Q: The target is a bacterial CBS domain-containing protein.

Target sequence: MEAREIMNRDVITVAPEMTVEEATNVLLRYRIHGAPVVGADGQLIGMVSFVDLAKRTGDTVGQVMVSDPVCADEDTPVEELAAMMLEEVVRRVPITSGGRVVGIVSASDIVQLFLNLHEQPRQAPEPASAGRRESARRRER

Starting binder sequence: SSKEEEKFEKLIDDILSLLAVEDLIEEGNIKKMKKIAKRLEKKGNKASKKLAKKLKEAMKELQ

Co-folded model of the target and the binder:
């Protein structure tokens, strides 16, 4: 099973010239913990999270973002995505094709995949209150 | 399939720990961060050690 099979293709992104306040509002509006930072052609140039934005070390996304973000291609096996998240200590990985963002996978998506594959016979596959996110298109946290 | 499932299950435990750590850092609850960092250090595997280090770094920035 590969990244292209589970990734969210409706990727919420931010631009480097966006203000910290604007980017924070994007994350709050879409109920996500972070977003890829993309340039004019959709190329991945950074990654930003609530923690980055809350530090207030700059006025724009470009000033506070993580440059050279962890990313993977569409062919990456899901187990490698999980290992990459653990090695780099990141909860989400942008999926790229030719440097352009084409999807995103979150640690929550990997957990949900595991739960769907290993359903317990005595429990319905109901989300726990802490992990209850119903939009498949926005489960990138 | 059984070996692949076992490998994935081991990663899932560590992924759940990653999600919990990231949530604690976002909350900024230093008491819980200290408690969980000690638990992760005791568990002692590679992923837990990295997560404990991340918690300690985050606590340093909050203080």
């Amino acid at each position: 099973m590969e990244a292209r099979e589970i990734m969210n293709r409706d990727v919420i992104t931010v631009a480097p010239e966006m203000t910290v306040e604007e980017a924070t509002n994007v994350l709050l509006r879409y109920r996500i913990h972070g977003a890829p930072v993309v340039g004019a052609d959709g190329q991945l140039i950074g990654m930003v999270s609530f923690v980055d934005l809350a530090k207030r070390t700059g006025d724009t996304v470009g000033q506070v973002m993580v440059s050279d973000p962890v990313c993977a291609d569409e062919d990456t096996p899901v187990e490698e995505l999980a290992a990459m998240m653990l090695e780099e200590v990141v909860r989400r990985v942008p999926i790229t094709s030719g440097g352009r963002v084409v999807g995103i996978v979150s640690a929550s998506d990997i957990v949900q995949l595991f739960l769907n594959l290993h359903e317990q016979p005595r429990q319905a596959p109901e989300p726990a209150s802490a992990g209850r996110r119903e939009s498949a298109r926005r489960r990138e946290r | 399939s059984s070996k692949e499932e076992e490998k994935f299950e081991k990663l899932i435990d560590d992924i759940l720990s990653l999600l919990a750590v990231e949530d604690l850092i976002e909350e900024g609850n230093i008491k819980k961060m200290k408690k969980i960092a000690k638990r992760l250090e005791k568990k002692g595997n590679k992923a837990s050690k990295k997560l404990a280090k991340k918690l300690k770094e985050a606590m340093k920035e909050l203080q």

A: The structures here are computed, so every effect on binding is a prediction rather than a measurement.

Q: Rate the binder mutations D14M+L19Q: do they help, hurt, or make no difference?

A: They are predicted to hurt badly. In the parent, the best design so far, binder Asp14 rests against target Leu86 and binder Leu19 against target Ala107. The variant has no reliable modeled placement, so contacts cannot show which mutation is responsible.

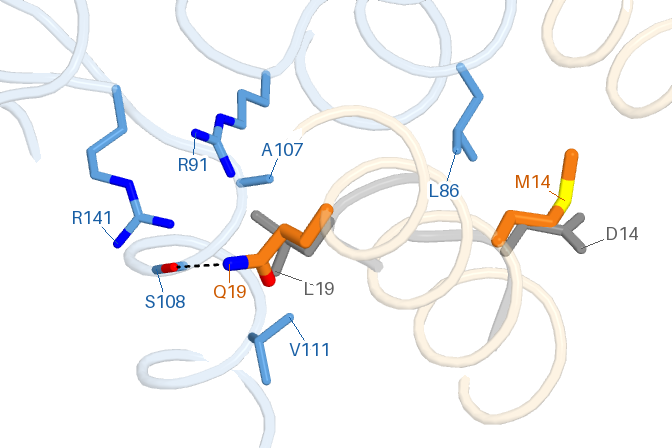
D14M+L19Q near target Leu86 and Ala107, with old side chains in gray, new ones in orange and target residues in blue. Only one of the repeated predictions is pictured each time, with dashes for its possible hydrogen bonds; the discussion ignores those that don't recur across predictions.

Q: Is the effect of E5K+L19N on affinity enhancing, neutral, or detrimental?

A: Neutral, by prediction, so the parent stays. Binder Lys5 touches target His118 as the glutamate did. Binder Asn19 trades leucine's contact with target Ala107 for hydrogen bonds to target Ser108 and, through the backbone, Arg91. These may offset the lost nonpolar packing.

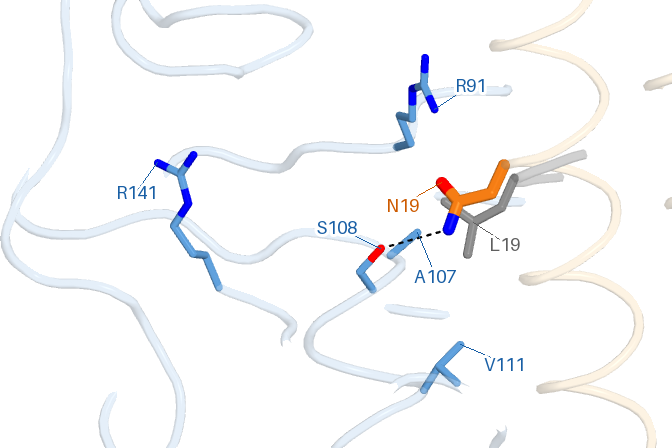
L19N beside target Arg91, Ala107 and Ser108.

Q: Is L18P+L19M better, worse, or the same as the parent?

A: Far worse in predicted binding. Binder Leu18 nestles against target Met85, Leu86 and Val89, whereas Pro18 makes no lasting contact. The binder sits differently, with its Met19 on target Val90 and Arg91. Proline disrupts helices, making it the likelier cause.

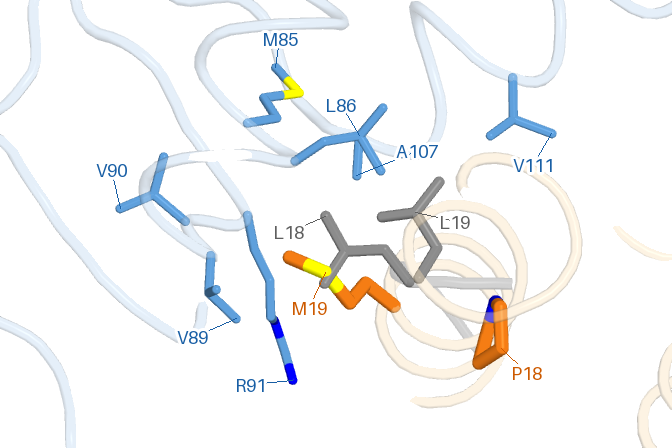
L18P+L19M with target Met85, Leu86, Val89, Val90 and Arg91.

Q: Does E5D+L19M help, hurt, or leave binding unchanged?

A: Predicted binding is about unchanged, and neither mutation is kept. The shorter binder Asp5 loses target His118, while binder Met19 keeps target Ala107 and adds Ser108. Methionine seems tolerated, which strengthens the case against proline in the previous variant.

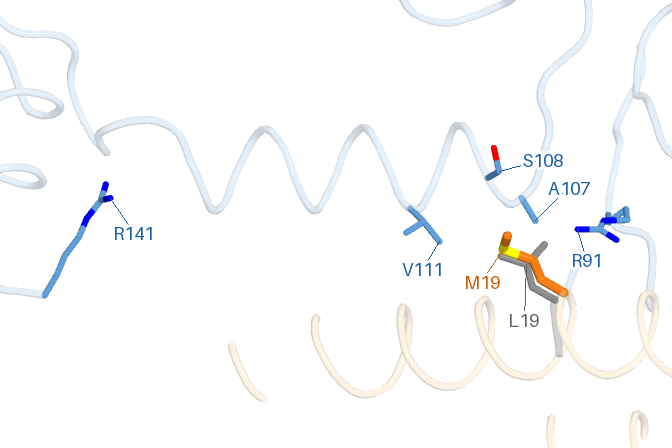
L19M next to target Ala107 and Ser108.

Q: How would you classify F8L+E22D: enhancing, neutral, or detrimental?

A: Strongly detrimental to predicted affinity. Binder Phe8 touches target Val78, Ile110 and Phe114; the smaller Leu8 meets target Phe114 and His118, and the binder shifts. Binder Asp22 adds a salt bridge to target Arg91, where Glu22 only packed, yet this does not rescue the pair.

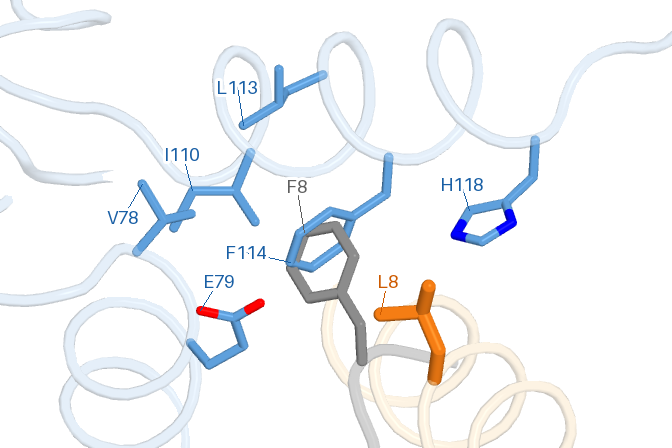
F8L among target Val78, Ile110, Phe114 and His118.

Q: Is F8Y+L18M better than the parent, worse, or the same?

A: Much worse, as modeled. Tyrosine adds a hydroxyl to a binder ring facing nonpolar target residues, and methionine puts a more flexible chain by target Met85, Leu86 and Val89. Either might disturb the fit, but the complex is too uncertain to tell.

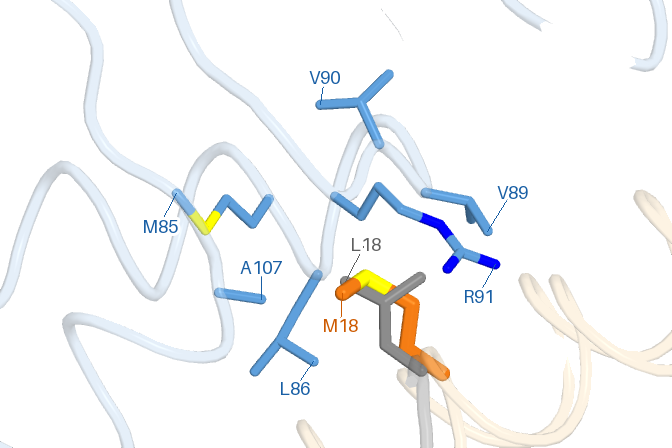
L18M near target Met85, Leu86 and Val89.

Q: Rate F8Y+L19F: helps, hurts, or neutral?

A: It hurts predicted binding severely, and no dependable arrangement emerges. A ring at binder position 19 may crowd target Ala107, where leucine fits. However, F8Y is shared with the previous variant and could explain both losses.

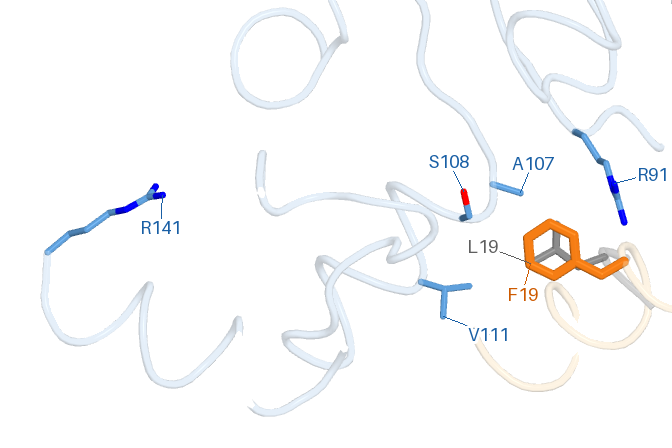
L19F with target Arg91, Ala107 and Ser108.

Q: Would you call F8E+I12L enhancing, neutral, or detrimental?

A: Neutral in the prediction, so the parent is retained. Binder Glu8 gives up the ring's packing and hydrogen-bonds to target His118. Binder Leu12 keeps target Phe114 and exchanges Ile110 for Val111. Binder Leu11 also reaches target Phe114, so repacking may compensate for the missing ring.

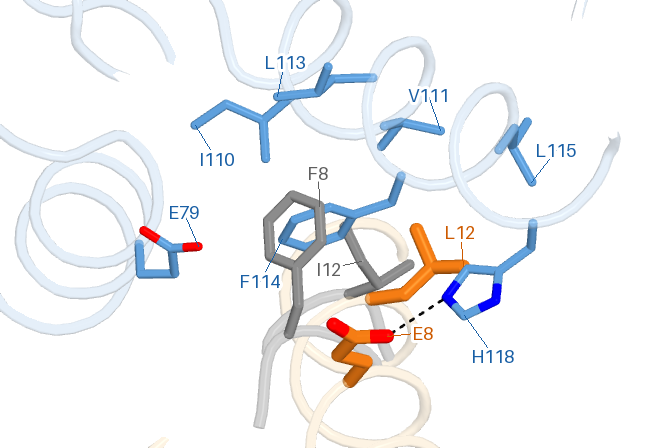
F8E+I12L beside target Ile110, Val111, Phe114 and His118.

Q: Does L11F+L18F bind better, worse, or the same?

A: It is expected to bind far worse. In the parent, binder Leu11 lies against target Glu79 and Ala82, and binder Leu18 against target Met85, Leu86 and Val89. The rings may be too bulky there, though there is no trustworthy placement to confirm it.

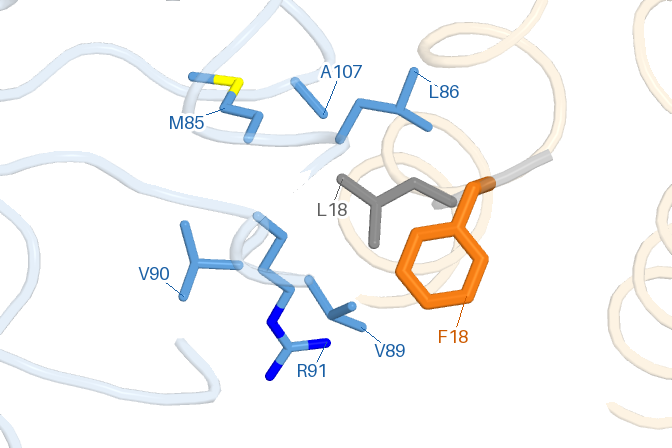
L18F by target Met85, Leu86 and Val89.

Q: Does E26I+K50R help, hurt, or do neither?

A: It hurts, by prediction. Binder Ile26 touches target Phe50 but cannot keep glutamate's hydrogen bond to target His33. Binder Arg50 lies against target Glu87 and Val89 without lysine's salt bridge to Glu87. The new packing apparently does not repay the lost polar interactions.

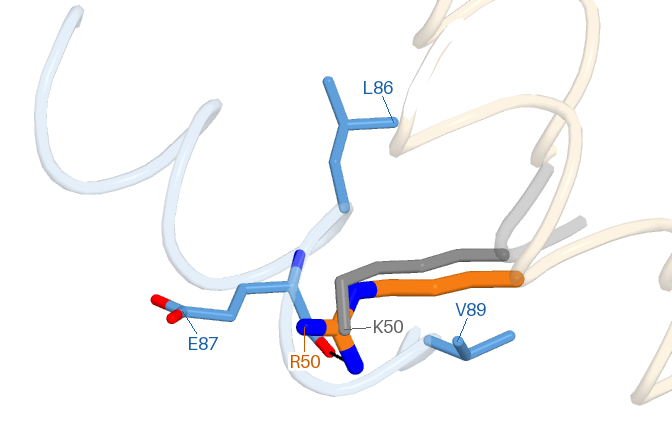
K50R near target Leu86, Glu87 and Val89.

Q: Classify D14E+E22V: enhancing, neutral, or detrimental?

A: Highly detrimental to computed affinity. Binder Glu14 still touches target Leu86, and binder Val22 still touches target Arg91, so the contacts explain little. Valine is less suited to helices and offers the arginine no polar partner, which may contribute.

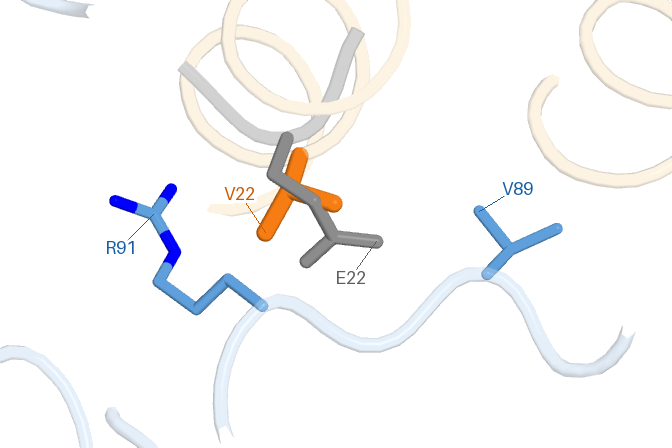
E22V beside target Val89 and Arg91.

Q: Against the parent, is I15D+E26A better, worse, or the same?

A: Far worse in the prediction, with no convincing bound structure. Binder Ile15 sits among target Ala82, Met85, Leu86 and Ala107, where burying a charged aspartate is probably costly. Binder Ala26 also cannot form the side-chain hydrogen bond to target His33.

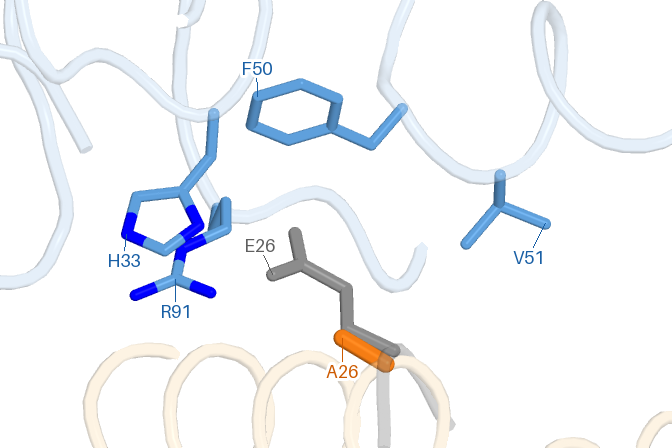
E26A laid onto the parent's pose, near target His33, Phe50 and Arg91.

Q: How do you rate I15L+L19I: helps, hurts, or neutral?

A: It helps predicted binding and becomes the parent. Binder Leu15 keeps target Ala82 and Leu86 but exchanges Met85 and Ala107 for Ile110 and Val111. Binder Ile19 covers target Ser108 as well as Ala107. Nearby, binder Leu11 gains target Phe114, binder Ile12 gains target Leu115, and binder Phe8 leaves its nonpolar partners for target His118. Both mutations alter branching without altering size, suggesting a better match of shape, though neither can be credited alone.

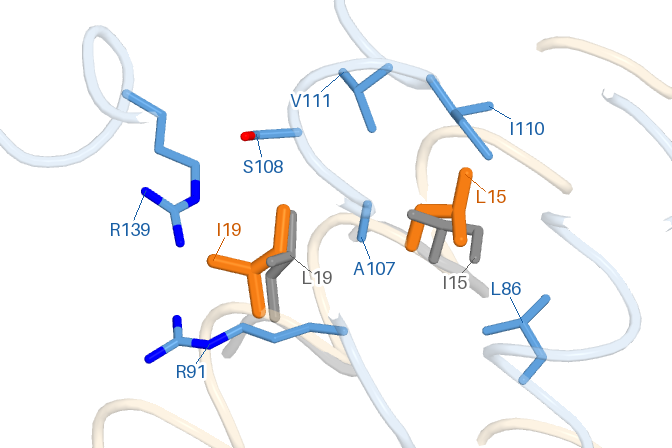
I15L+L19I among target Leu86, Ala107, Ser108, Ile110 and Val111.

Q: Is K7Q+I19Y enhancing, neutral, or detrimental?

A: Sharply detrimental, as computed. Binder Gln7 loses only a glancing contact with target Glu79. Binder Tyr19 keeps target Ala107 and Ser108 and adds Arg91, but binder Leu16 loses target Val111. The ring may prop the helix away, consistent with the earlier variant carrying phenylalanine here.

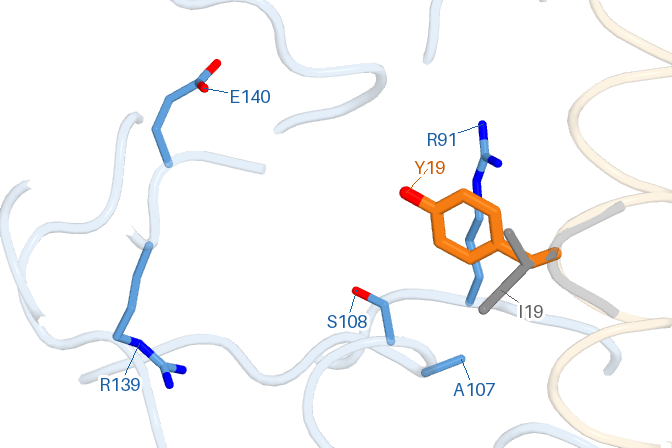
I19Y next to target Arg91, Ala107 and Ser108.

Q: Is the D14Y+L15W variant better, worse, or the same?

A: Much worse in predicted affinity, and its position on the target is unresolved. Binder Leu15 fits between target Ala82, Leu86, Ile110 and Val111, a space tryptophan probably overfills. Tyrosine by target Leu86 may also matter, since the other variants replacing binder Asp14 fare badly too.

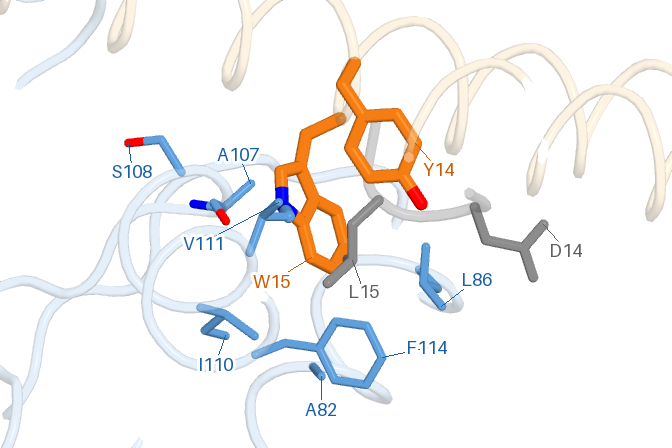
D14Y+L15W with target Ala82, Leu86, Ile110 and Val111.

Q: Does E22K+A52I help, hurt, or make no difference?

A: It is predicted to help, and both mutations join the parent. Binder Lys22 still lies along target Arg91, despite their like charges, and adds a hydrogen bond to the backbone of target Val89. Lysine's long chain and donor amine plausibly suit that loop. Binder position 52, in the third helix, has no persistent target contact before or after, so any contribution is presumably indirect.

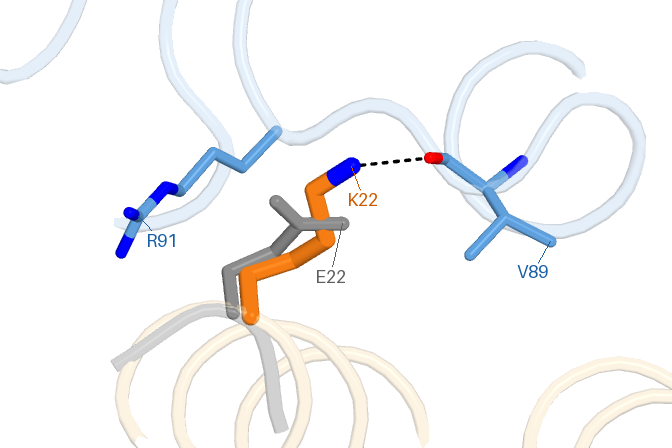
E22K beside target Val89 and Arg91.

Q: Classify the effect of K22D+E26Y: enhancing, neutral, or detrimental?

A: Neutral for predicted affinity, so the parent stands. Binder Asp22 loses the bond to target Val89 but hydrogen-bonds to target His33 and forms a salt bridge with target Arg91, roles binder Glu26 holds in the parent. Binder Tyr26 keeps only the packing against target His33 and Phe50, while binder Lys54 bonds to the target Val89 backbone. The polar interactions appear simply to change hands.

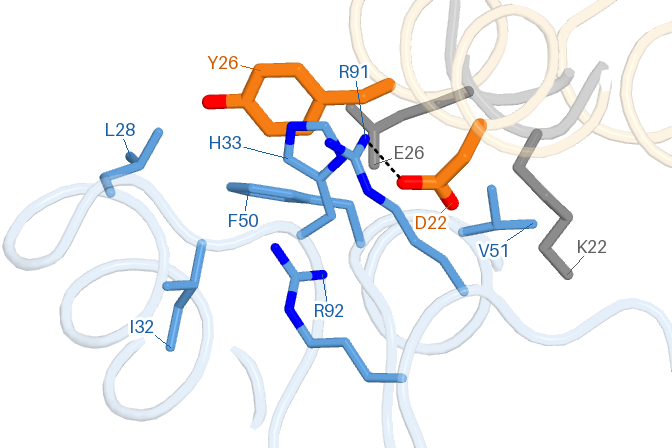
K22D+E26Y near target His33, Phe50 and Arg91.

Q: Which design is best overall?

A: The one carrying I15L+L19I+E22K+A52I. Its interface is confidently modeled, and it is predicted to bind far better than the start.

Final binder sequence: SSKEEEKFEKLIDDLLSLIAVKDLIEEGNIKKMKKIAKRLEKKGNKASKKLIKKLKEAMKELQ

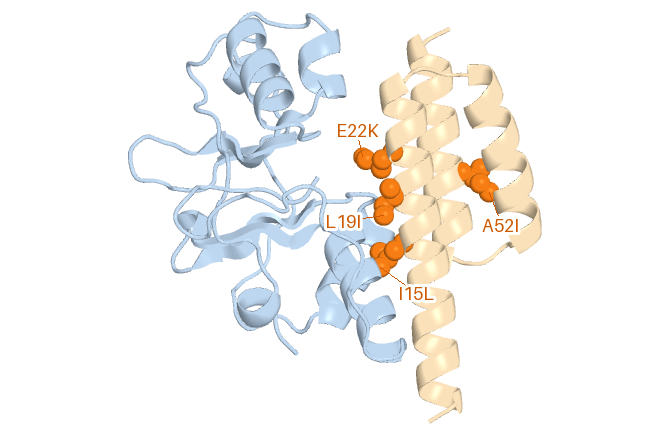
The final complex, with the target pale blue, the binder pale orange and side chains that differ from the start as orange spheres.

Q: What does this target want from a binder?

A: The predictions favor a helix with medium-sized aliphatic side chains at its center: binder Leu15 between target Ala82, Leu86, Ile110 and Val111, binder Leu18 against target Met85, Leu86 and the following loop, and binder Ile19 over target Ala107 and Ser108. Binder Phe8, Leu11, Ile12 and Leu16 extend that face across target Val111, Phe114 and Leu115.

Around it, they favor polar partners: binder Lys22 for the target Val89 backbone, and acidic binder Asp23 and Glu26 for target Arg91, with Glu26 also bonding to target His33. From the third helix, binder Lys46 and Lys50 pair with target Glu87, and binder Glu61 with target Lys55.

Because the mutations come in pairs, warnings about single binder positions are inferences. The predictions argue against aromatic rings at 11, 15, 18 and 19, aspartate at 15, proline at 18, tyrosine at 8, replacing Asp14, and trading the rim's polar interactions for nonpolar contact alone.